The target is bis(5'-nucleosyl)-tetraphosphatase [asymmetrical] from Pancrustacea. Its site combines a helical stretch (E50, V53, R54, V57, E58) with loops carrying S29, D30, E43 to E46, G61, K100 and T102 to E106. The surface is largely acidic, with a few basic and nonpolar side chains.

Target sequence: MNNVPLRAAGTLLFRVISNEIQYLLMQASDGEHHWSPPKGHLEEGENEREAAVRETVEEAGIGLQDYDILNFKESLSYEVKGRPKVSVYFLARLKDPNKKITMSEEHQDYKWLNLKMAKDIAQFQDLCSLLDRCEEFIRTNCDM

The binder is an 86-residue, arginine-rich minibinder that meets the site with two helices.

Starting sequence: QQQQRSDRRYAERLQVAREYYQQLIQAARRKARGATSRRGRREQRAIAARLQLRYARFLQRMQRRRLRYLYRQRRRGRRQQRRQRQ

This is the structural model for those sequences.
Amino acid sequence: MNNVPLRAAGTLLFRVISNEIQYLLMQASDGEHHWSPPKGHLEEGENEREAAVRETVEEAGIGLQDYDILNFKESLSYEVKGRPKVSVYFLARLKDPNKKITMSEEHQDYKWLNLKMAKDIAQFQDLCSLLDRCEEFIRTNCDM
Amino acid sequence: QQQQRSDRRYAERLQVAREYYQQLIQAARRKARGATSRRGRREQRAIAARLQLRYARFLQRMQRRRLRYLYRQRRRGRRQQRRQRQ
């Protein structure tokens, strides 16, 4: 049955450095080399939070001890090749803003980008809108 | 030098993931040893087993991607060598 949605989860990881909010985006090695936060499909028996944490370890080398997951998450719903897909992003703050990112061969680059630059490089409307809402949440709820 | 840096990054990713999975597996095993019921013990052992399977799948994906990466690097090297030799 092909109507079951594909489920993915990831972290929208940010850091604050010199009073600037910066988001982690990673460039895929394959396809059109899109920029997005680390994310991937849920595995059997895995909930969305577990998948987001696992994918962040696997793709960025950042473990759960390295960040705090905030009380903000959002789902983006879209279709991939005619099949519905739901991706859940958990907003997370990096504890040490200088923590090293160790990317996989799935990615060819990564960047820490402020809101304007993140939106420019990501280019997908739903991700850009999510980044706007993340920025608002951070500025309302987090010390800088 | 570029290959050596890639090998070091690959090893670092494996180490971070190993620590992540080992921490979770050991926590489930400790909870199983401290369980006050057979049901609780069985549940924690099931959690540890699922984590071991996820870790094995992760290692398989990493190996496949590493081999694909190395294959692509070897092809680029062969093309450069053939053009230089003429």
């Amino acid at each position: 049955m092909n109507n079951v949605p594909l489920r993915a989860a990831g972290t929208l990881l940010f850091r604050v450095i010199s009073n600037e909010i910066q988001y982690l985006l990673m460039q895929a090695s394959d396809g059109e080399h899109h920029w997005s936060p680390p994310k991937g499909h849920l595995e059997e028996g895995e909930n969305e939070r577990e998948a987001a944490v696992r994918e962040t370890v696997e793709e960025a080398g950042i473990g759960l001890q390295d960040y705090d997951i905030l009380n903000f998450k959002e789902s983006l719903s879209y279709e991939v090749k005619g099949r519905p897909k739901v991706s859940v992003y958990f907003l997370a703050r990096l504890k040490d803003p200088n923590k090293k990112i160790t990317m996989s061969e799935e990615h060819q680059d990564y960047k820490w980008l402020n809101l304007k630059m993140a939106k420019d490089i990501a280019q997908f409307q739903d991700l850009c809108s999510l980044l706007d809402r993340c920025e608002e949440f951070i500025r309302t709820n987090c010390d800088m | 030098q570029q290959q050596q840096r890639s090998d070091r990054r690959y090893a670092e990713r494996l180490q971070v993931a190993r620590e992540y999975y080992q921490q979770l597996i050991q926590a489930a095993r400790r909870k199983a040893r401290g369980a006050t019921s057979r049901r609780g013990r069985r549940e924690q052992r099931a959690i540890a087993a699922r984590l071991q399977l996820r870790y094995a799948r992760f290692l398989q994906r990493m190996q496949r991607r590493r081999l694909r990466y190395l294959y692509r690097q070897r092809r680029r090297g062969r093309r450069q060598q053939r053009r230089q030799r003429q």

Every structure and every verdict on binding here is computed rather than measured. Each round makes one or more swaps in the incumbent, the best design so far, and is judged against it.

## Round 1

E12K, R54Y and R65K in the binder are predicted to weaken binding. In the incumbent, E12 on the first helix forms a salt bridge with target K100, while on the second helix R54 rests on target E46 and R65 pairs with target E106. The variant has no reliable pose. A lysine facing K100 could turn attraction into repulsion, but the swaps cannot be separated. The starting design stays.

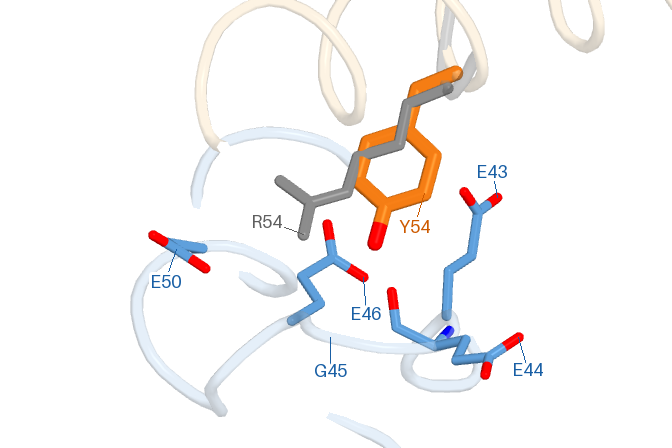
Binder R54Y laid onto the earlier pose near target E43 to E46 and E50, with the old side chain gray, the new one orange and target residues blue. Each close-up shows one of several predicted models, with close polar atoms joined by dashes; some don't hold up in repeat predictions, and the text doesn't count them.

## Round 2

With Y20P and R66K in the binder, the complex is expected to be less stable. Y20 lies across target V53, R54 and V57, and R66 pairs with target E105. The model cannot place the variant with confidence. Proline removes the ring and tends to break helices, making it the likelier cause. Neither swap is kept.

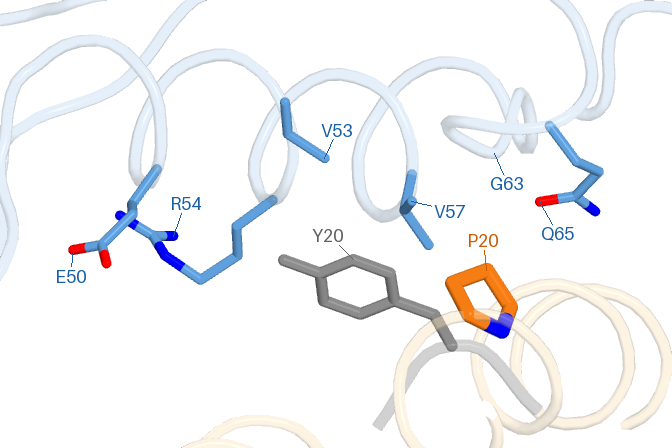
Binder Y20P with target E50, V53, R54 and V57.

## Round 3

Against the incumbent, R65L comes out better in the prediction. Leucine gives up the salt bridge to target E106 but still packs against that residue. Binder R61 takes over the pairing and no longer crowds the positive target R54, while binder R50 gains contact with target E44. Position 65 apparently needs no charge when a neighbor supplies it. L65 enters the incumbent.

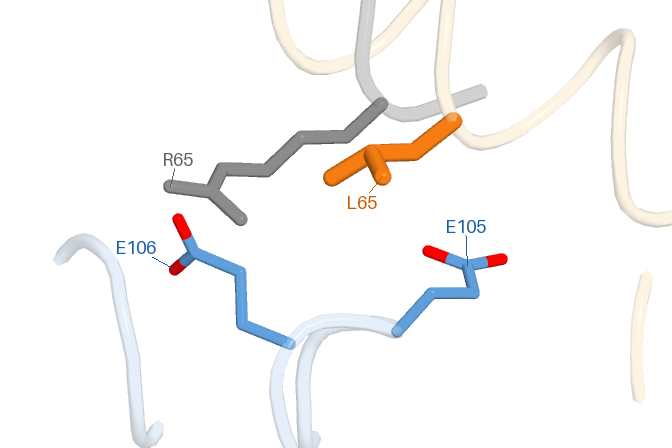
Binder R65L with target E105 and E106.

## Round 4

As far as predicted binding goes, V16A, Y21F and R54M are strongly detrimental. Binder V16 sits on target G61, and Y21 hydrogen-bonds to target E58. Binder R54 pairs with target E46 and bonds to the backbone of target E44. The swaps shrink the first side chain and strip polar groups from the others, and no dependable pose remains. Any of these losses could matter, and all three swaps are dropped.

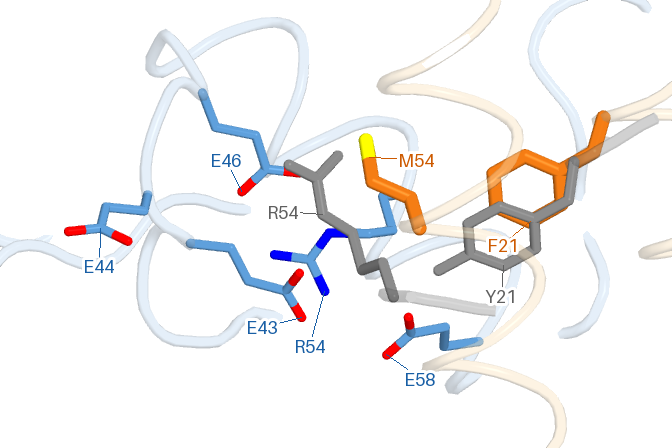
Binder R54M and Y21F with target E43, E44, E46, R54 and E58.

## Round 5

The binder takes R13D, and the predicted outcome is a decline. Arginine here on the first helix lies against target T102 and M103, whereas aspartate only grazes V57, E58, G61, T102 and S104. Binder R50 also leaves target E44. A short, negative side chain probably fills this acid-flanked spot poorly. R13 stays.

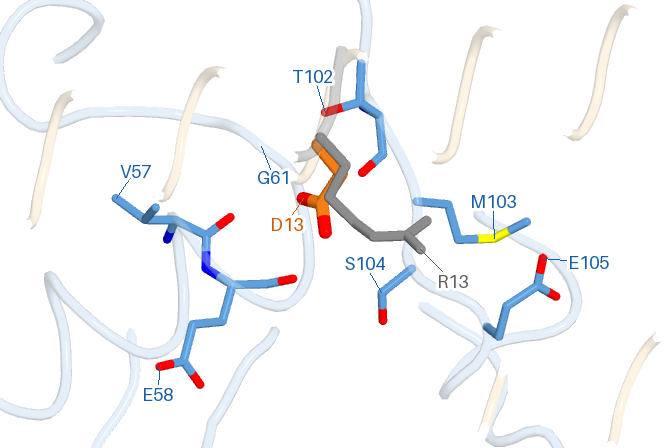
Binder R13D with target V57, E58, G61 and T102 to E105.

## Round 6

R39Q in the binder leaves predicted binding about as it is. Neither side chain at this second-helix position holds a contact with the target. Binder R50 loses its contact with target E44 at no evident cost. The incumbent stands.

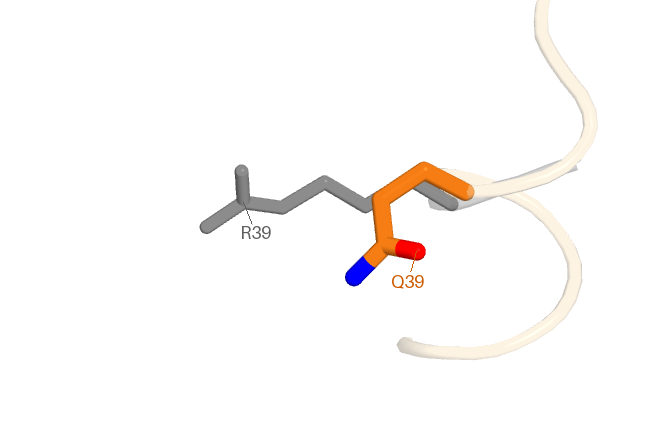
Binder R39Q, with no target residue close enough to draw.

## Round 7

Given R50Y and R54F, the modelled complex is much less stable. Binder R50 leans on target E44, and binder R54 engages the same acidic loop. The variant finds no convincing pose. Two rings replace two positive charges, and phenylalanine cannot make the side-chain hydrogen bond to the E44 backbone, which may together explain the drop. Both swaps are discarded.

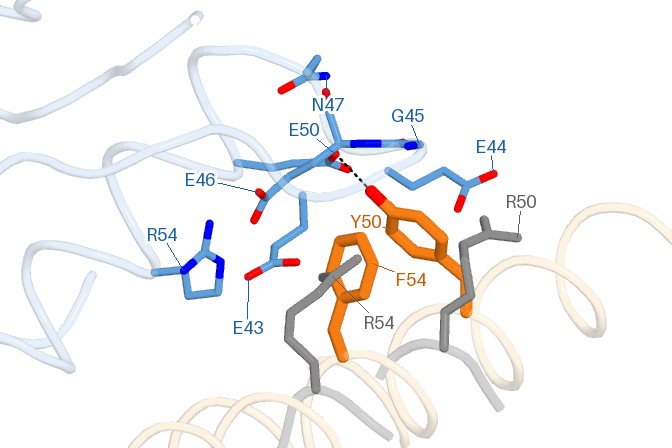
Binder R54F and R50Y with target E43 to N47, E50 and R54.

## Round 8

Compared with the incumbent, R50H is predicted to be far worse. Binder R50 packs against target E44, and with histidine the pose becomes uncertain. That contact vanished harmlessly in round 6, so it does not explain the size of the effect. Arginine's reach or charge near the acidic loop may matter. R50 is retained.

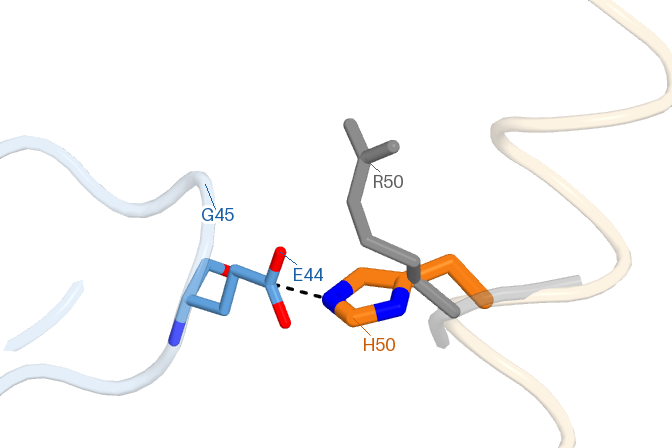
Binder R50H with target E44 and G45.

## Round 9

For predicted binding, R9Q and V16I are beneficial. Binder position 9 only brushes target T102 before and after, position 16 stays on target G61, and binder R50 slips off target E44. Glycine leaves room that isoleucine might fill better than valine, but the contacts show no clear cause and neither swap is tested alone. Both carry forward.

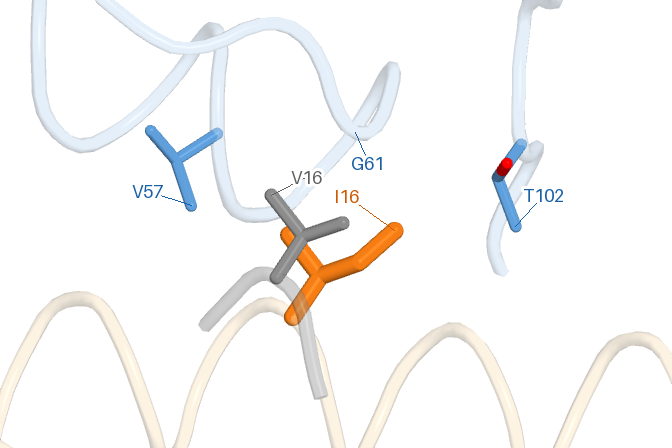
Binder V16I with target V57, G61 and T102.

## Round 10

The swaps are Y21M and R72T, and the computed result is a steep decline. Binder Y21 donates a hydrogen bond to target E58, while R72 only skims target D30. No trustworthy pose emerges. Methionine cannot replace the hydroxyl, so position 21 is the stronger suspect. The incumbent is unchanged.

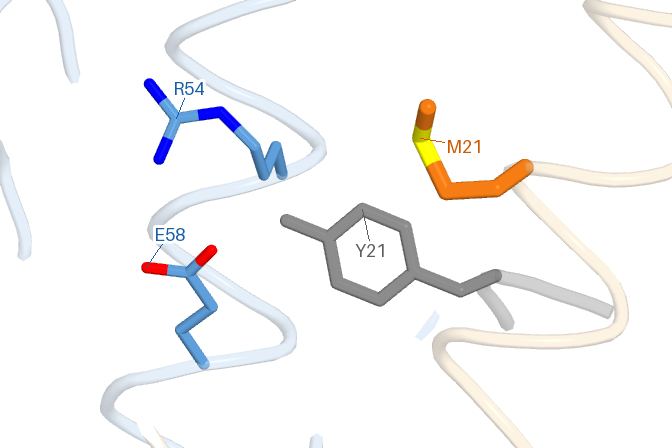
Binder Y21M with target R54 and E58.

## Round 11

F58Y in the binder is predicted to strengthen binding. Both rings, on the second helix, pack against target E58, and binder M62 loses contact with target S104. A hydroxyl may suit these polar surroundings, although no new hydrogen bond appears to account for the gain. Y58 is adopted.

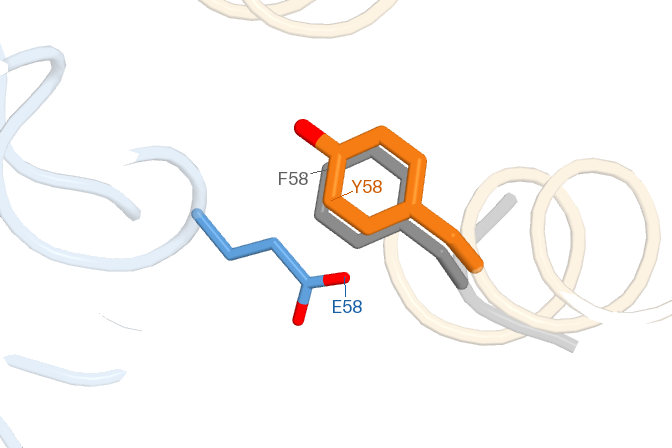
Binder F58Y with target E58.

## Round 12

With Y21W, R66K and R72S, the complex is expected to be far less stable. In the incumbent these binder positions hold a hydrogen bond to target E58 and salt bridges to target E105 and D30. The variant cannot be placed reliably. Tryptophan is bulkier than tyrosine and holds its donor elsewhere, lysine is shorter than arginine, and serine is uncharged, so each could contribute. None is kept.

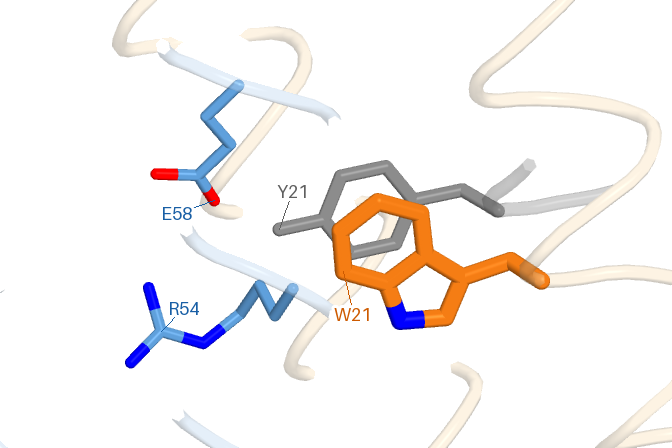
Binder Y21W with target R54 and E58.

## Round 13

Set against the incumbent, R13P and R54E are far worse in the prediction. Binder R13 now bonds to the backbone of target V57 and E58 and lies along T102 to S104, while binder R54 pairs with target E46. The variant has no settled pose. Proline may distort the first helix, and glutamate would face an acidic loop. The incumbent remains.

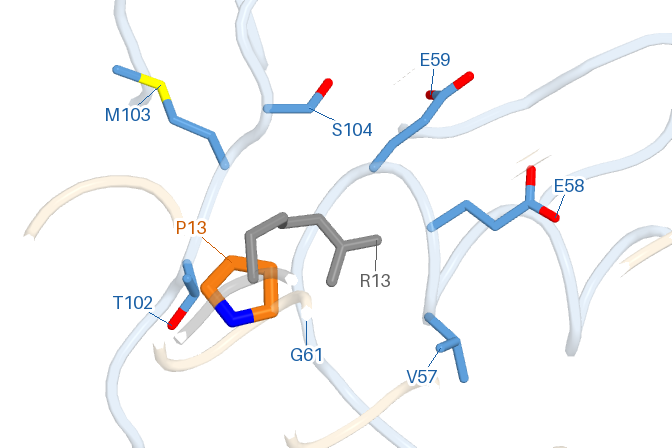
Binder R13P laid onto the earlier pose, with target V57 to E59, G61 and T102 to S104.

## Round 14

Where predicted binding is concerned, R13L, I47K and R54Y are beneficial. Binder L13 loses arginine's backbone bonds but packs on target T102 and S104. Position 47 has no lasting contact either way. Binder Y54 keeps the packing on target E43 and E46 and the bond to the E44 backbone, giving up both the salt bridge and the like-charge approach to target R54.

Elsewhere, binder Y21 settles on target R54, binder R57 pairs with target E43, and binder R66 gains a backbone hydrogen bond with target E105. R54Y also appeared in round 1, so it need not have caused that decline. All three swaps carry forward.

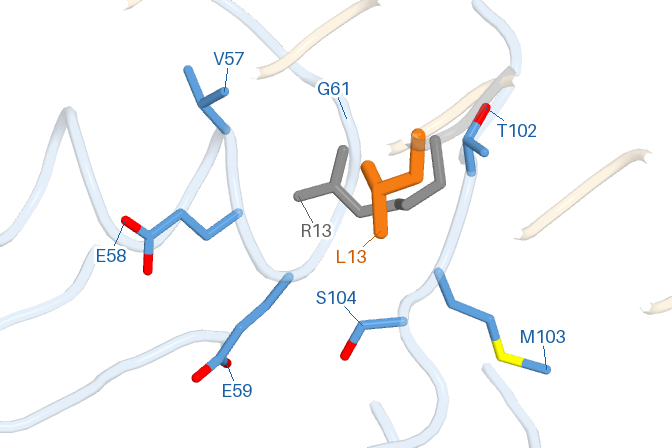
Binder R13L with target V57 to E59, G61 and T102 to S104.

## Round 15

The binder takes R72H, and the prediction shows essentially no change. The salt bridge to target D30 disappears, and histidine finds no stable partner. This pairing seems dispensable, which further implicates Y21M in round 10. R72 stays.

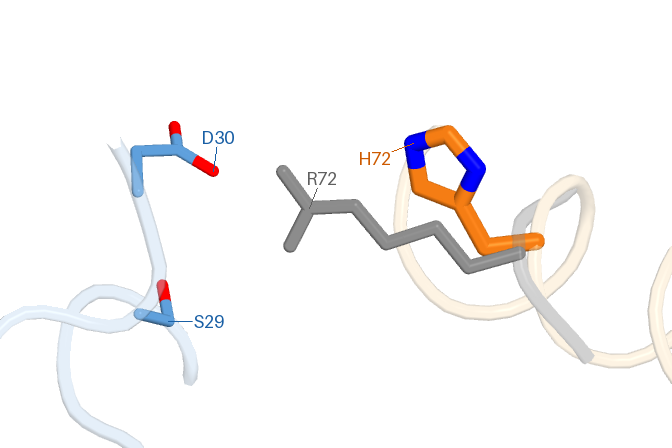
Binder R72H with target S29 and D30.

## Round 16

Y54R in the binder leaves predicted binding roughly unchanged. Arginine keeps the bond to the backbone of target E44 and restores the salt bridge to E46, but again approaches target R54. Binder Y21 loses its packing on that residue, and binder R57 and R61 lose salt bridges to target E43 and E106. These effects may cancel, suggesting that the gain in round 14 owes more to L13 or K47. Y54 stays.

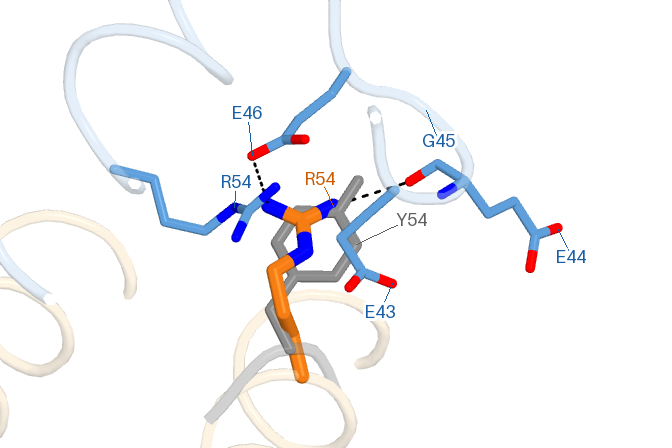
Binder Y54R with target E43 to E46 and R54.

## Round 17

With Y54H and L65W, the modelled complex is about as stable as before. Binder H54 leaves target E46 but retains E43 and the bond to the E44 backbone. Binder W65 spreads over target S29, D30, E105 and E106. Meanwhile, binder R68 and R72 lose their salt bridges to D30, and R66 its backbone bond with E105. The wider packing may only offset these losses. Neither swap is taken up.

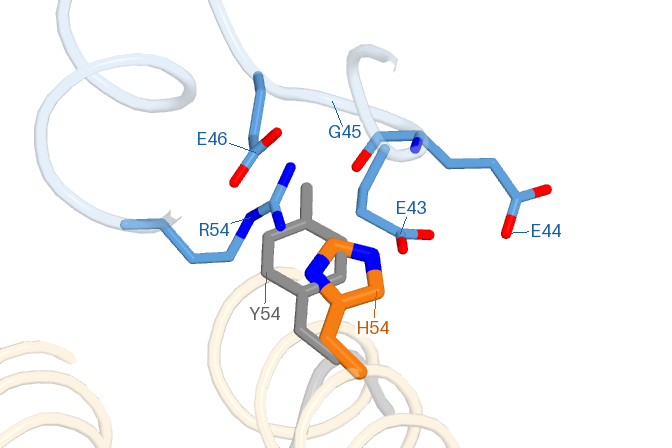
Binder Y54H with target E43 to E46 and R54.

## Round 18

Relative to the incumbent, Q1S and M62A are predicted to be better. The binder's first residue makes no sustained contact in either form. M62, on the second helix, is back against target S104, and alanine gives up that contact. Binder R61 switches from target E106 to E43 and comes close to target R54. The smaller side chain may let the helix resettle, but the contacts do not clearly explain the gain. Both swaps are kept.

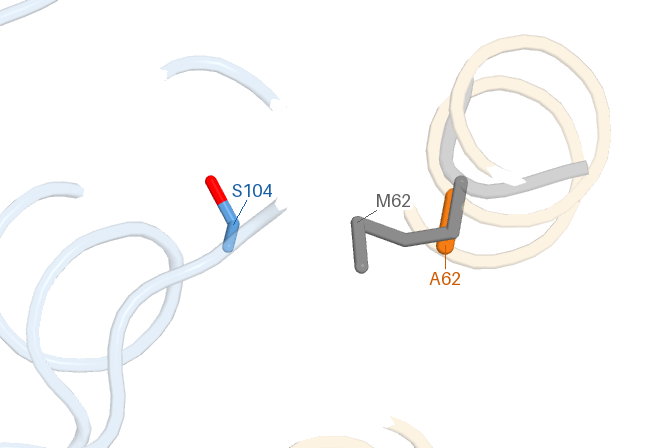
Binder M62A with target S104.

## What the target wants

The round 18 design is the best overall, with a confidently modelled interface and predicted binding far better than at the start. It carries Q1S, R9Q, R13L, V16I, I47K, R54Y, F58Y, M62A and R65L.

Final sequence: SQQQRSDRQYAELLQIAREYYQQLIQAARRKARGATSRRGRREQRAKAARLQLYYARYLQRAQRLRLRYLYRQRRRGRRQQRRQRQ

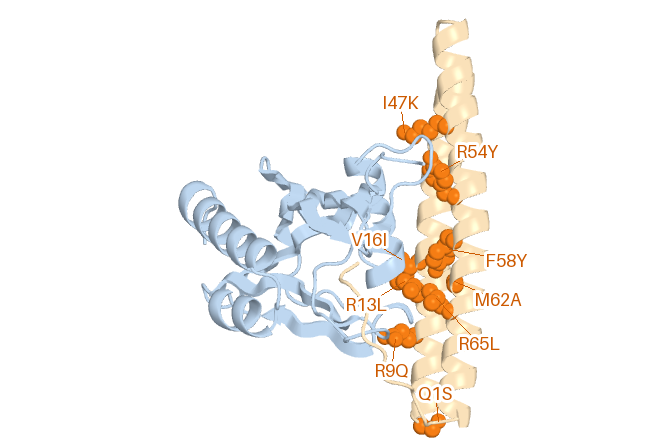
The final complex, with the target pale blue, the binder pale orange and side chains that differ from the start as orange spheres.

On the binder's first helix, the predictions favor nonpolar packing: L13 on target T102 and S104, I16 on G61, and Y20 on R54 and V57. Polar contacts accompany it, with binder Q9 bonding to the backbone of target M103, E12 pairing with K100, and Y21 bonding to E58. Every variant that replaces Y21 fares far worse, though each carries other swaps too.

On the second helix, they favor arginine at 50 beside target G45, tyrosine at 58 on E58, and leucine rather than arginine at 65 on E106. Position 54 appears to suit a donor for the target E44 backbone, whether tyrosine, arginine or histidine. Binder R57, R61, R66 and R68 pair with target E43, E58, E105 and D30, and binder Y69 packs on E105. Positions 39 and 72 tolerate single swaps, and 62 can be small.

The predictions argue against aspartate at 13 and histidine at 50. On weaker evidence from combined swaps, they also disfavor proline in the first helix, lysine at 12, and glutamate or a purely nonpolar side chain at 54.